# Mutating a nanobody against ribonuclease VapC

Target, bacterial ribonuclease VapC: MRLWILDTDTLSLFLHGEPNVCQRVSRVVPDELAVAIITVEEVLTGWYAEVRRARRDEQLVRAYAALQQAVEFFRFVRILPFNQDAVRRYHELRRQHRRVGTNDLRIAAIAMEHLGIVVTRNEGDFGVVEGLVTEDWSTLSE

Starting nanobody, numbered sequentially along the chain: QVQLVESGGGLVQAEGSLRLSCLVSGDISNVFFMGWYRQAPGKQREFVARIMSVGSIAYADSVRGRFTISKDNSKKTLYLQMGSLQPEDTAVYYCRLWSRTDYWGQGTQVTVSS

Structure prediction before any mutation:
């Protein structure tokens, strides 16, 4: 069974209803989708920040609605752990790719341990990792 | 267990309207989104519209402005109001509940004649 691991940017596009991402999700079932725990951390951190920055009631309502939507999505897909095997692979990747961000390498390590496909628009960071498969769902394929 | 029954399909002339219904039986407390998809002969099943539990709505570009998705939680019914129908909208239309268990209806045929 193929496993698609959505990064933060792709997940945001899906939750906002970007048509290309929604069309690609139509080809998969929930069991084929996952997020790394790193993505959960990034999404929650971002919406906590938006809640704290809200100056008006409508901004606050919108920020909490988005946080709720993300939390509900996380109940329906696999959340992949950053465990000891992922830590070991992360350190191997870090030695090889000192310029790639820490969170991207942690996601890559998790993805490689699960033989998963990272769904991202950031080929620049993920593309340098040998053996990692990526896809960009923001562009219509075929 | 959950079952989905679509209704409201049929033959309609171009520029006409139809309203599809999807009656849901069973427990829907853990559904992330509900949606409509369609499949024309010889084509892949394609996304039409979805509505999330928190009310967020998305449409395929080909139907935006002509179709409206809605739900009635008290009747456990998902709707698709289709306006300005064109022959290219001819397809079998499917209701979907996206949850841990993926649920699809049997489909309802929509045929738009010129």
């Amino acid at each position: 069974m193929r496993l698609w691991i959505l990064d933060t940017d792709t997940l945001s596009l899906f939750l906002h209803g970007e048509p290309n991402v929604c069309q690609r999700v139509s080809r998969v079932v929930p069991d084929e989708l996952a997020v790394a725990i790193i993505t959960v951390e990034e999404v929650l951190t971002g919406w906590y920040a938006e809640v704290r920055r809200a100056r008006r009631d409508e901004q606050l309502v919108r920020a909490y609605a988005a946080l709720q939507q993300a939390v509900e999505f996380f109940r329906f897909v696999r959340i992949l752990p950053f465990n000891q095997d992922a830590v070991r692979r992360y350190h191997e990747l870090r030695r090889q790719h000192r310029r790639v961000g820490t969170n991207d390498l942690r996601i890559a390590a998790i993805a490689m341990e699960h033989l998963g496909i990272v769904v991202t628009r950031n080929e620049g960071d993920f593309g340098v990792v040998e053996g990692l498969v990526t896809e960009d769902w923001s562009t219509l394929s075929e | 267990q959950v079952q989905l029954v679509e209704s409201g399909g049929g033959l309609v002339q171009a520029e006409g309207s139809l309203r599809l219904s999807c009656l849901v039986s069973g427990d829907i407390s853990n559904v992330f989104f509900m949606g409509w998809y369609r499949q024309a002969p010889g084509k892949q099943r394609e996304f039409v519209a979805r509505i999330m539990s928190v009310g967020s709505i998305a449409y395929a570009d080909s139907v935006r402005g002509r179709f409206t998705i809605s739900k009635d939680n008290s009747k456990k019914t998902l709707y698709l109001q289709m306006g300005s129908l064109q022959p290219e909208d001819t397809a079998v239309y499917y209701c979907r509940l996206w949850s841990r268990t993926d649920y699809w209806g049997q489909g309802t045929q929509v045929t738009v004649s010129s």

The structures and binding outcomes described here are all computed predictions, not measurements.

## 1. Trp98Leu and Ser99Asp

In the binder's CDR3, Trp98 rests against target Pro30, Leu33, Phe73 and Val77, while Ser99 only grazes the target. Replacing both is predicted to be very harmful, so the starting design remains the baseline. Leu98 reaches just target Val29 and Pro30, suggesting that it is too small for this hydrophobic patch, although the charge of Asp99 may also matter.

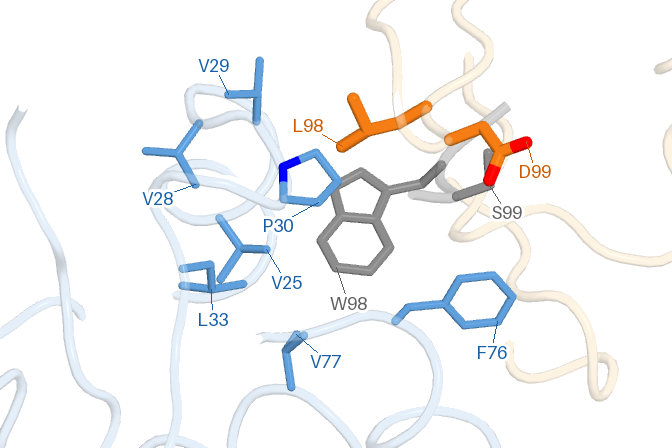
Trp98Leu and Ser99Asp near target Pro30, Leu33 and Phe76, with old side chains gray, new ones orange and target residues blue. Dashes in these pictures mark polar contacts in a single prediction; the description keeps to bonds found in a majority of the models.

## 2. Met52Leu and Ser99Gly

Met52 in CDR2 contacts target Phe14, Leu15 and Gln69, and Ser99 skims target Pro30 and Phe76. The modelled interaction gets stronger, and this variant becomes the baseline. Leu52 keeps only the Gln69 contact, while binder Trp98 gains target Val29. The contacts offer no clear explanation, though glycine may help CDR3 settle against the surface.

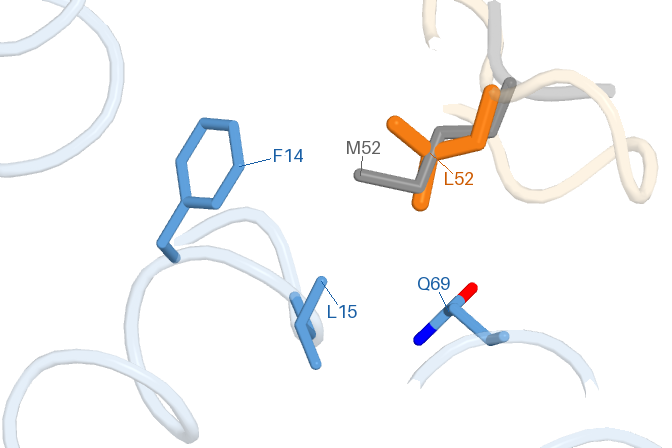
Met52Leu beside target Phe14, Leu15 and Gln69.

## 3. Trp98Phe and Gly99Arg

Binder Trp98 now hydrogen-bonds to the backbone of target Val28 and lies against Val29, Pro30 and Leu33; binder Gly99 makes little contact. The variant scores below the baseline and is dropped. Arg99 meets target Phe76, but Phe98 retains only Pro30. Phenylalanine lacks both the breadth and the NH donor of an indole, which plausibly explains the setback.

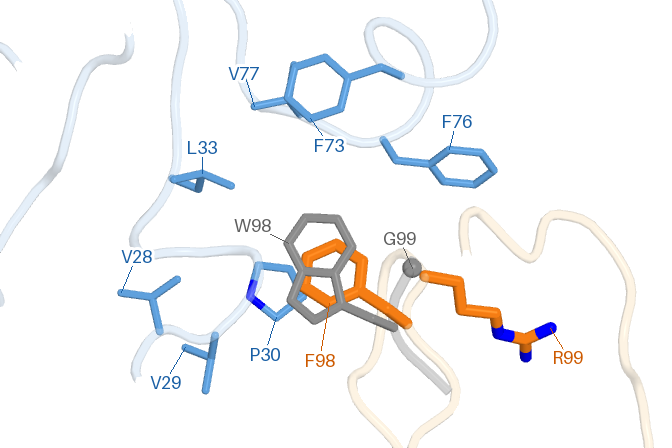
Trp98Phe and Gly99Arg with target Val28, Pro30, Leu33 and Phe76.

## 4. Leu52Gly and Val54Thr

Both CDR2 residues touch target Gln69, and Val54 also meets target Gln68. These mutations are predicted to impair binding severely and are discarded. Thr54 adds target Glu72, but Gly52 has no steady contact, and binder Arg96 and Trp98 lose their hydrogen bonds to target Val28. Removing the leucine side chain may leave a gap that unsettles the wider interface.

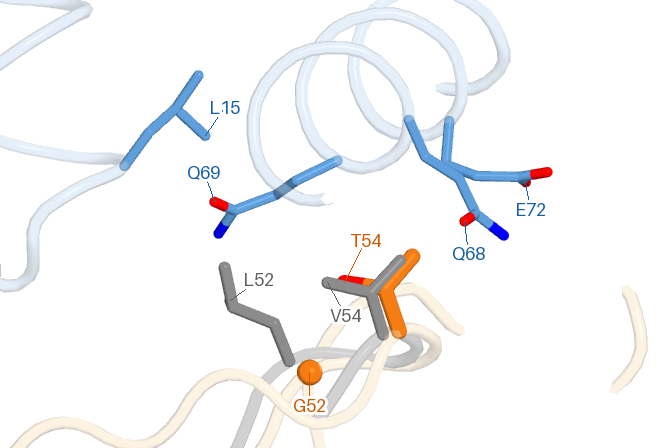
Leu52Gly and Val54Thr near target Leu15, Gln68, Gln69 and Glu72.

## 5. Val31Ala and Val54Leu

Val31 in CDR1 brushes target Phe76, while Val54 sits against Gln68 and Gln69 on a target helix. The pair is predicted to be helpful and joins the baseline. Leu54 keeps the same partners, Ala31 stays peripheral, and binder Arg100 gains contact with target Phe76. The longer leucine may cover the glutamines better, but either mutation could be responsible.

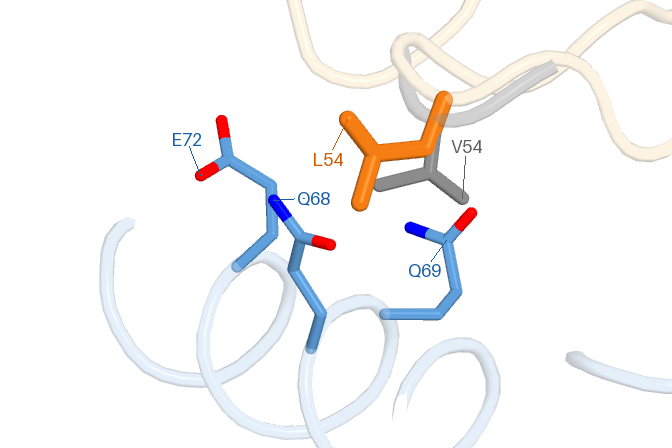
Val54Leu beside target Gln68, Gln69 and Glu72.

## 6. Ser56Ile and Arg96Lys

Ser56 in CDR2 hardly reaches the target, whereas Arg96 in CDR3 hydrogen-bonds to the backbone of target Ser26 and Val28. Here the modelled interaction gets weaker, and the baseline stands. Ile56 picks up target Gln69, but Lys96 keeps only the Ser26 bond. Charge alone seems insufficient: arginine's broad guanidinium group can bridge backbone carbonyls more readily than lysine's amine.

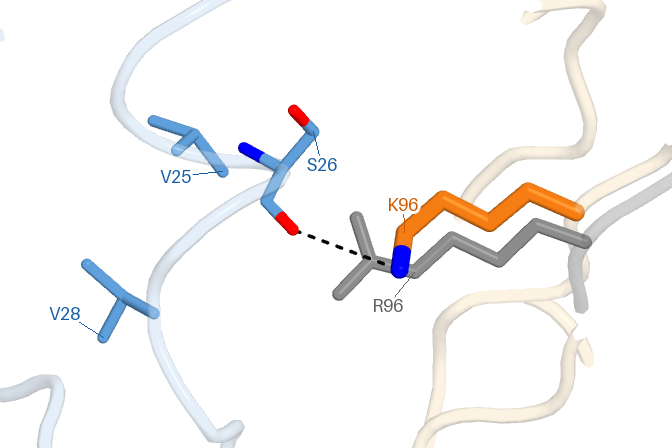
Arg96Lys with target Val25, Ser26 and Val28.

## 7. Ser53Asn and Thr101Phe

Ser53 in CDR2 lightly touches target Gln69 and Glu72, and Thr101 in CDR3 grazes target Pro30. Together the mutations are predicted to stabilize the complex, and both are carried forward. Asn53 hydrogen-bonds to Gln69 and Glu72, while Phe101 remains marginal. Binder Arg96 gains a bond to the target Val25 backbone, and binder Arg100 loses both a hydrogen bond and a like-charge encounter with target Arg75. Asparagine's longer polar reach is a likely contributor, though it is not tested alone.

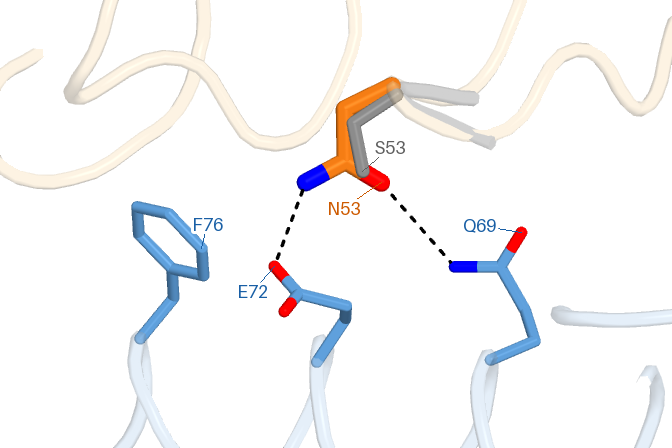
Ser53Asn near target Gln69, Glu72 and Phe76.

## 8. Leu52Tyr and Arg96Ser

Binder Leu52 leans on target Gln69, and binder Arg96 bonds to the backbone of target Val25 and Val28. This variant scores far below the baseline and is set aside. Tyr52 finds a hydrogen bond to the target Phe14 backbone, but Ser96 makes no lasting contact, and binder Trp98 loses its Val28 bond. Serine is probably too short to replace the arginine anchor.

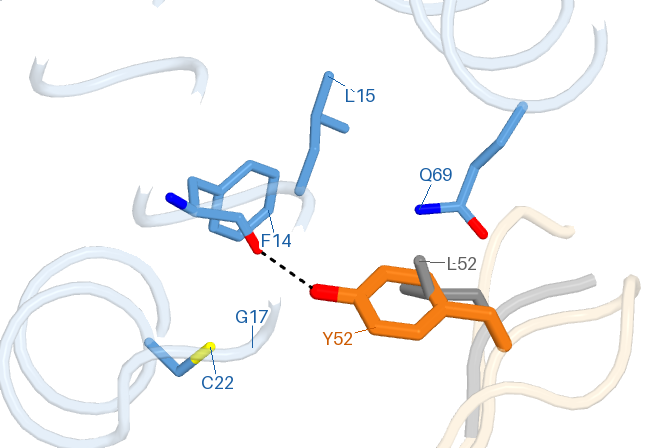
Leu52Tyr among target Phe14, Leu15 and Gln69.

## 9. Leu52Arg and Arg96Ser

The same binder residues change again: Leu52, next to target Gln69, and Arg96, bridging target Val25 and Val28. The pair is predicted to destabilize the complex greatly, and neither mutation is kept. No reliable binding arrangement emerges, so contacts cannot explain the result. Arg96Ser is the shared suspect, but both replacements at position 52 could also be costly.

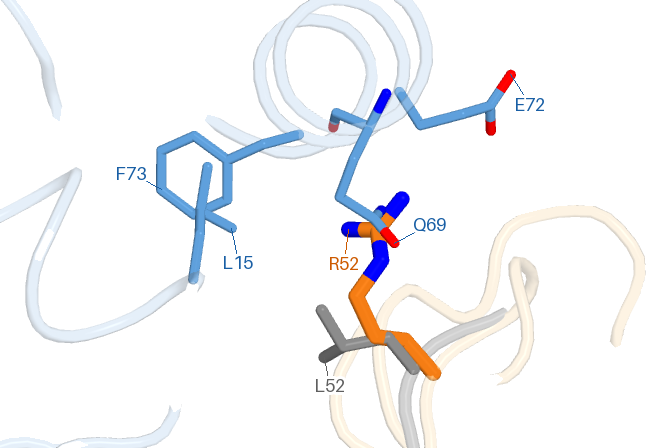
Leu52Arg, overlaid on the baseline's pose, near target Leu15, Gln69, Glu72 and Phe73.

## 10. Phe32Tyr and Gly99Asn

Phe32 in CDR1 nestles among target Phe14, Leu15, Glu72, Phe73 and Phe76, while binder Gly99 sits at the fringe. The modelled interaction gets much weaker, leaving the baseline unchanged. Tyr32 loses Phe14 and Leu15, Asn99 meets target Phe76, and binder Trp98 loses its backbone bond to the target. A hydroxyl may suit this largely nonpolar pocket poorly, and asparagine may disturb CDR3.

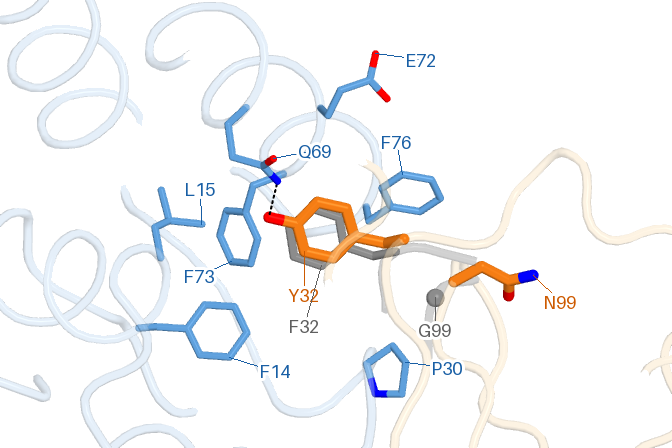
Phe32Tyr and Gly99Asn with target Phe14, Leu15, Pro30, Phe73 and Phe76.

## 11. Tyr59Thr and Trp98Leu

Tyr59 in CDR2 only skims target Pro19; binder Trp98 engages target Val28, Val29, Pro30 and Leu33. The combination is predicted to be very harmful and is dropped. Thr59 stays peripheral, and Leu98 holds only Pro30. A second large loss with Trp98Leu, now with a different partner mutation, strengthens the inference that the indole matters.

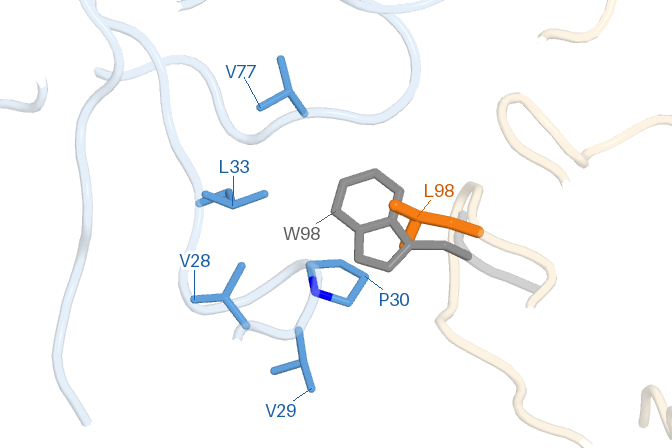
Trp98Leu beside target Val28, Val29, Pro30 and Leu33.

## 12. Phe33Leu and Leu54Arg

Phe33 in CDR1 spans target Phe14 and Val25, and binder Leu54 covers target Gln68, Gln69 and Glu72. Changing them is predicted to impair binding, so the baseline stays. Arg54 keeps its neighbors and adds a hydrogen bond to Gln68, but Leu33 and binder Arg96 both lose target Val25. The lost contacts may outweigh the added bond.

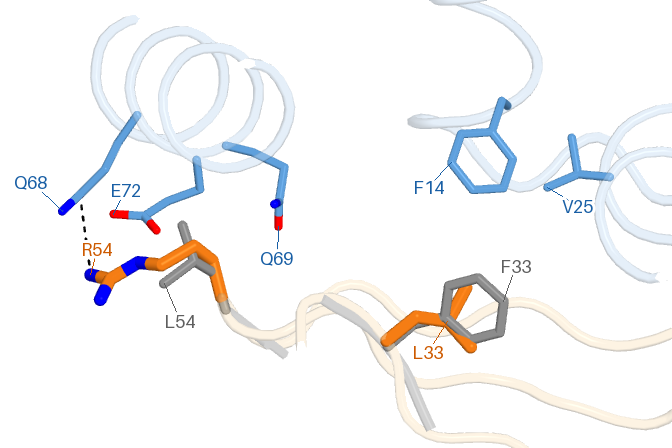
Phe33Leu and Leu54Arg with target Phe14, Val25, Gln68, Gln69 and Glu72.

## 13. Asn30Phe and Ala31Trp

Both CDR1 residues make only glancing contact with target Phe76. The mutations are predicted to be harmless but bring no clear gain, and they are not adopted. Phe30 lies against target Arg75 and Phe76, Trp31 stays marginal, and binder Asp102 loses target Pro30. This edge appears to tolerate bulk without rewarding it.

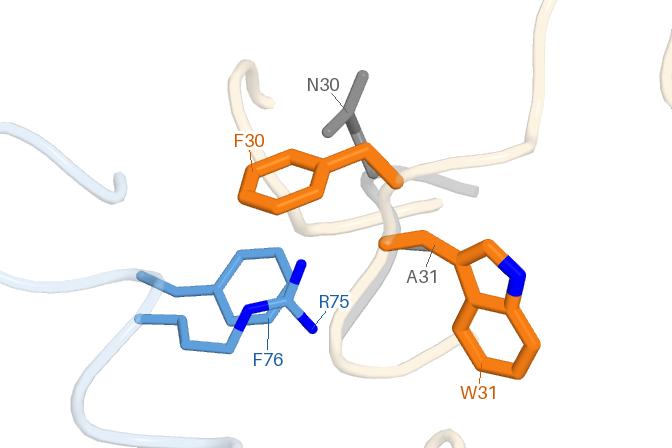
Asn30Phe and Ala31Trp near target Arg75 and Phe76.

## 14. Leu54Phe and Phe101Tyr

Binder Leu54 contacts target Gln68, Gln69 and Glu72, while binder Phe101 brushes target Pro30. The variant scores below the baseline and is discarded. Phe54 loses Gln69, and Tyr101 still makes little contact. A flat, rigid ring at position 54 may fit the helix less well than leucine does.

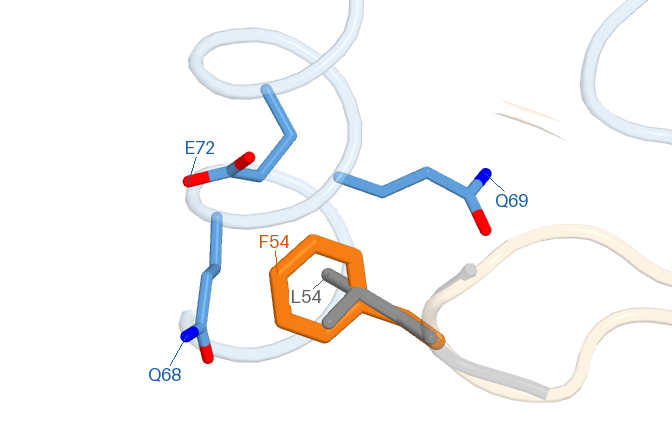
Leu54Phe beside target Gln68, Gln69 and Glu72.

## 15. Gly99Asn and Arg100Trp

These CDR3 neighbors scarcely reach target Pro30 and Phe76. Mutating both is predicted to destabilize the complex severely, and neither change is kept. Trp100 settles on Phe76, but binder Phe32 loses target Leu15, binder Phe33 loses target Val25, and binder Trp98 loses its bond to target Val28. An altered loop shape may be pulling central residues out of place.

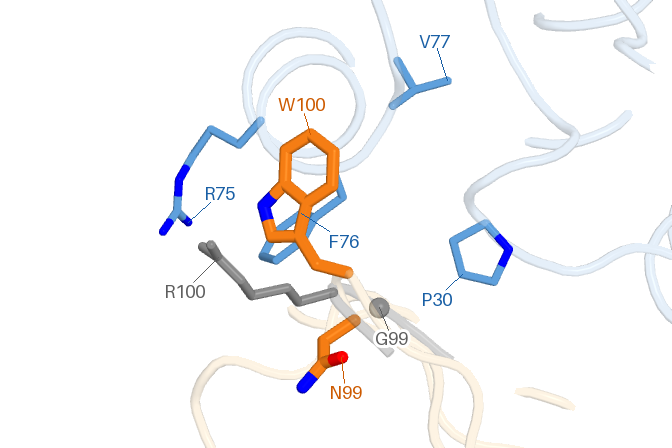
Gly99Asn and Arg100Trp near target Pro30, Arg75, Phe76 and Val77.

## What VapC wants from a binder

The best design is variant 7, which carries Val31Ala, Met52Leu, Ser53Asn, Val54Leu, Ser99Gly and Thr101Phe. It scores far above the starting nanobody, and its interface is predicted with confidence.

Its sequence: QVQLVESGGGLVQAEGSLRLSCLVSGDISNAFFMGWYRQAPGKQREFVARILNLGSIAYADSVRGRFTISKDNSKKTLYLQMGSLQPEDTAVYYCRLWGRFDYWGQGTQVTVSS

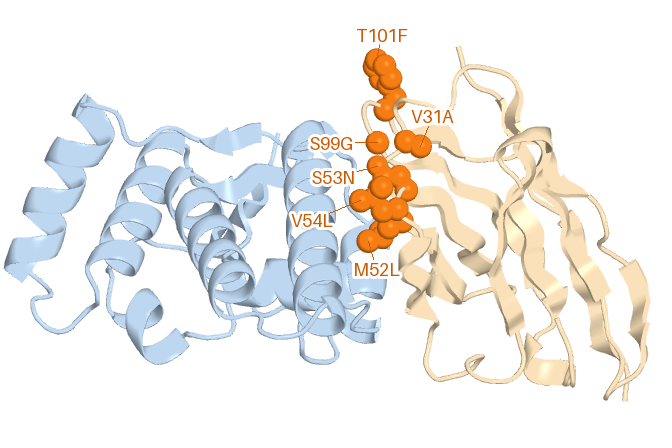
The whole final complex, with the target pale blue, the binder pale orange and side chains that differ from the start as orange spheres.

Because mutations come in pairs, preferences at single positions are inferences. In CDR3, the predictions favor Arg96 and Trp98, which donate hydrogen bonds to the target backbone around Val28, with the indole also covering target Val29, Pro30 and Leu33. A flexible Gly99 appears to support them. In CDR1, they favor nonpolar rings at 32 and 33, facing the hydrophobic surface around target Phe14.

In CDR2, they favor medium-sized aliphatic leucines at 52 and 54, flanking an Asn53 that bonds to target Gln69 and Glu72. Binder Tyr37, Gln44, Arg45, Phe47, Arg50, Ala58 and Asp102 also contact the target, but alternatives there are untested.

The predictions argue against shrinking binder residues 33, 96 or 98, adding a hydroxyl at 32, placing glycine at 52, or putting larger side chains at 52, 54 or 99. New contacts at the rim, such as those with target Phe76, do not appear to repay losses at the center.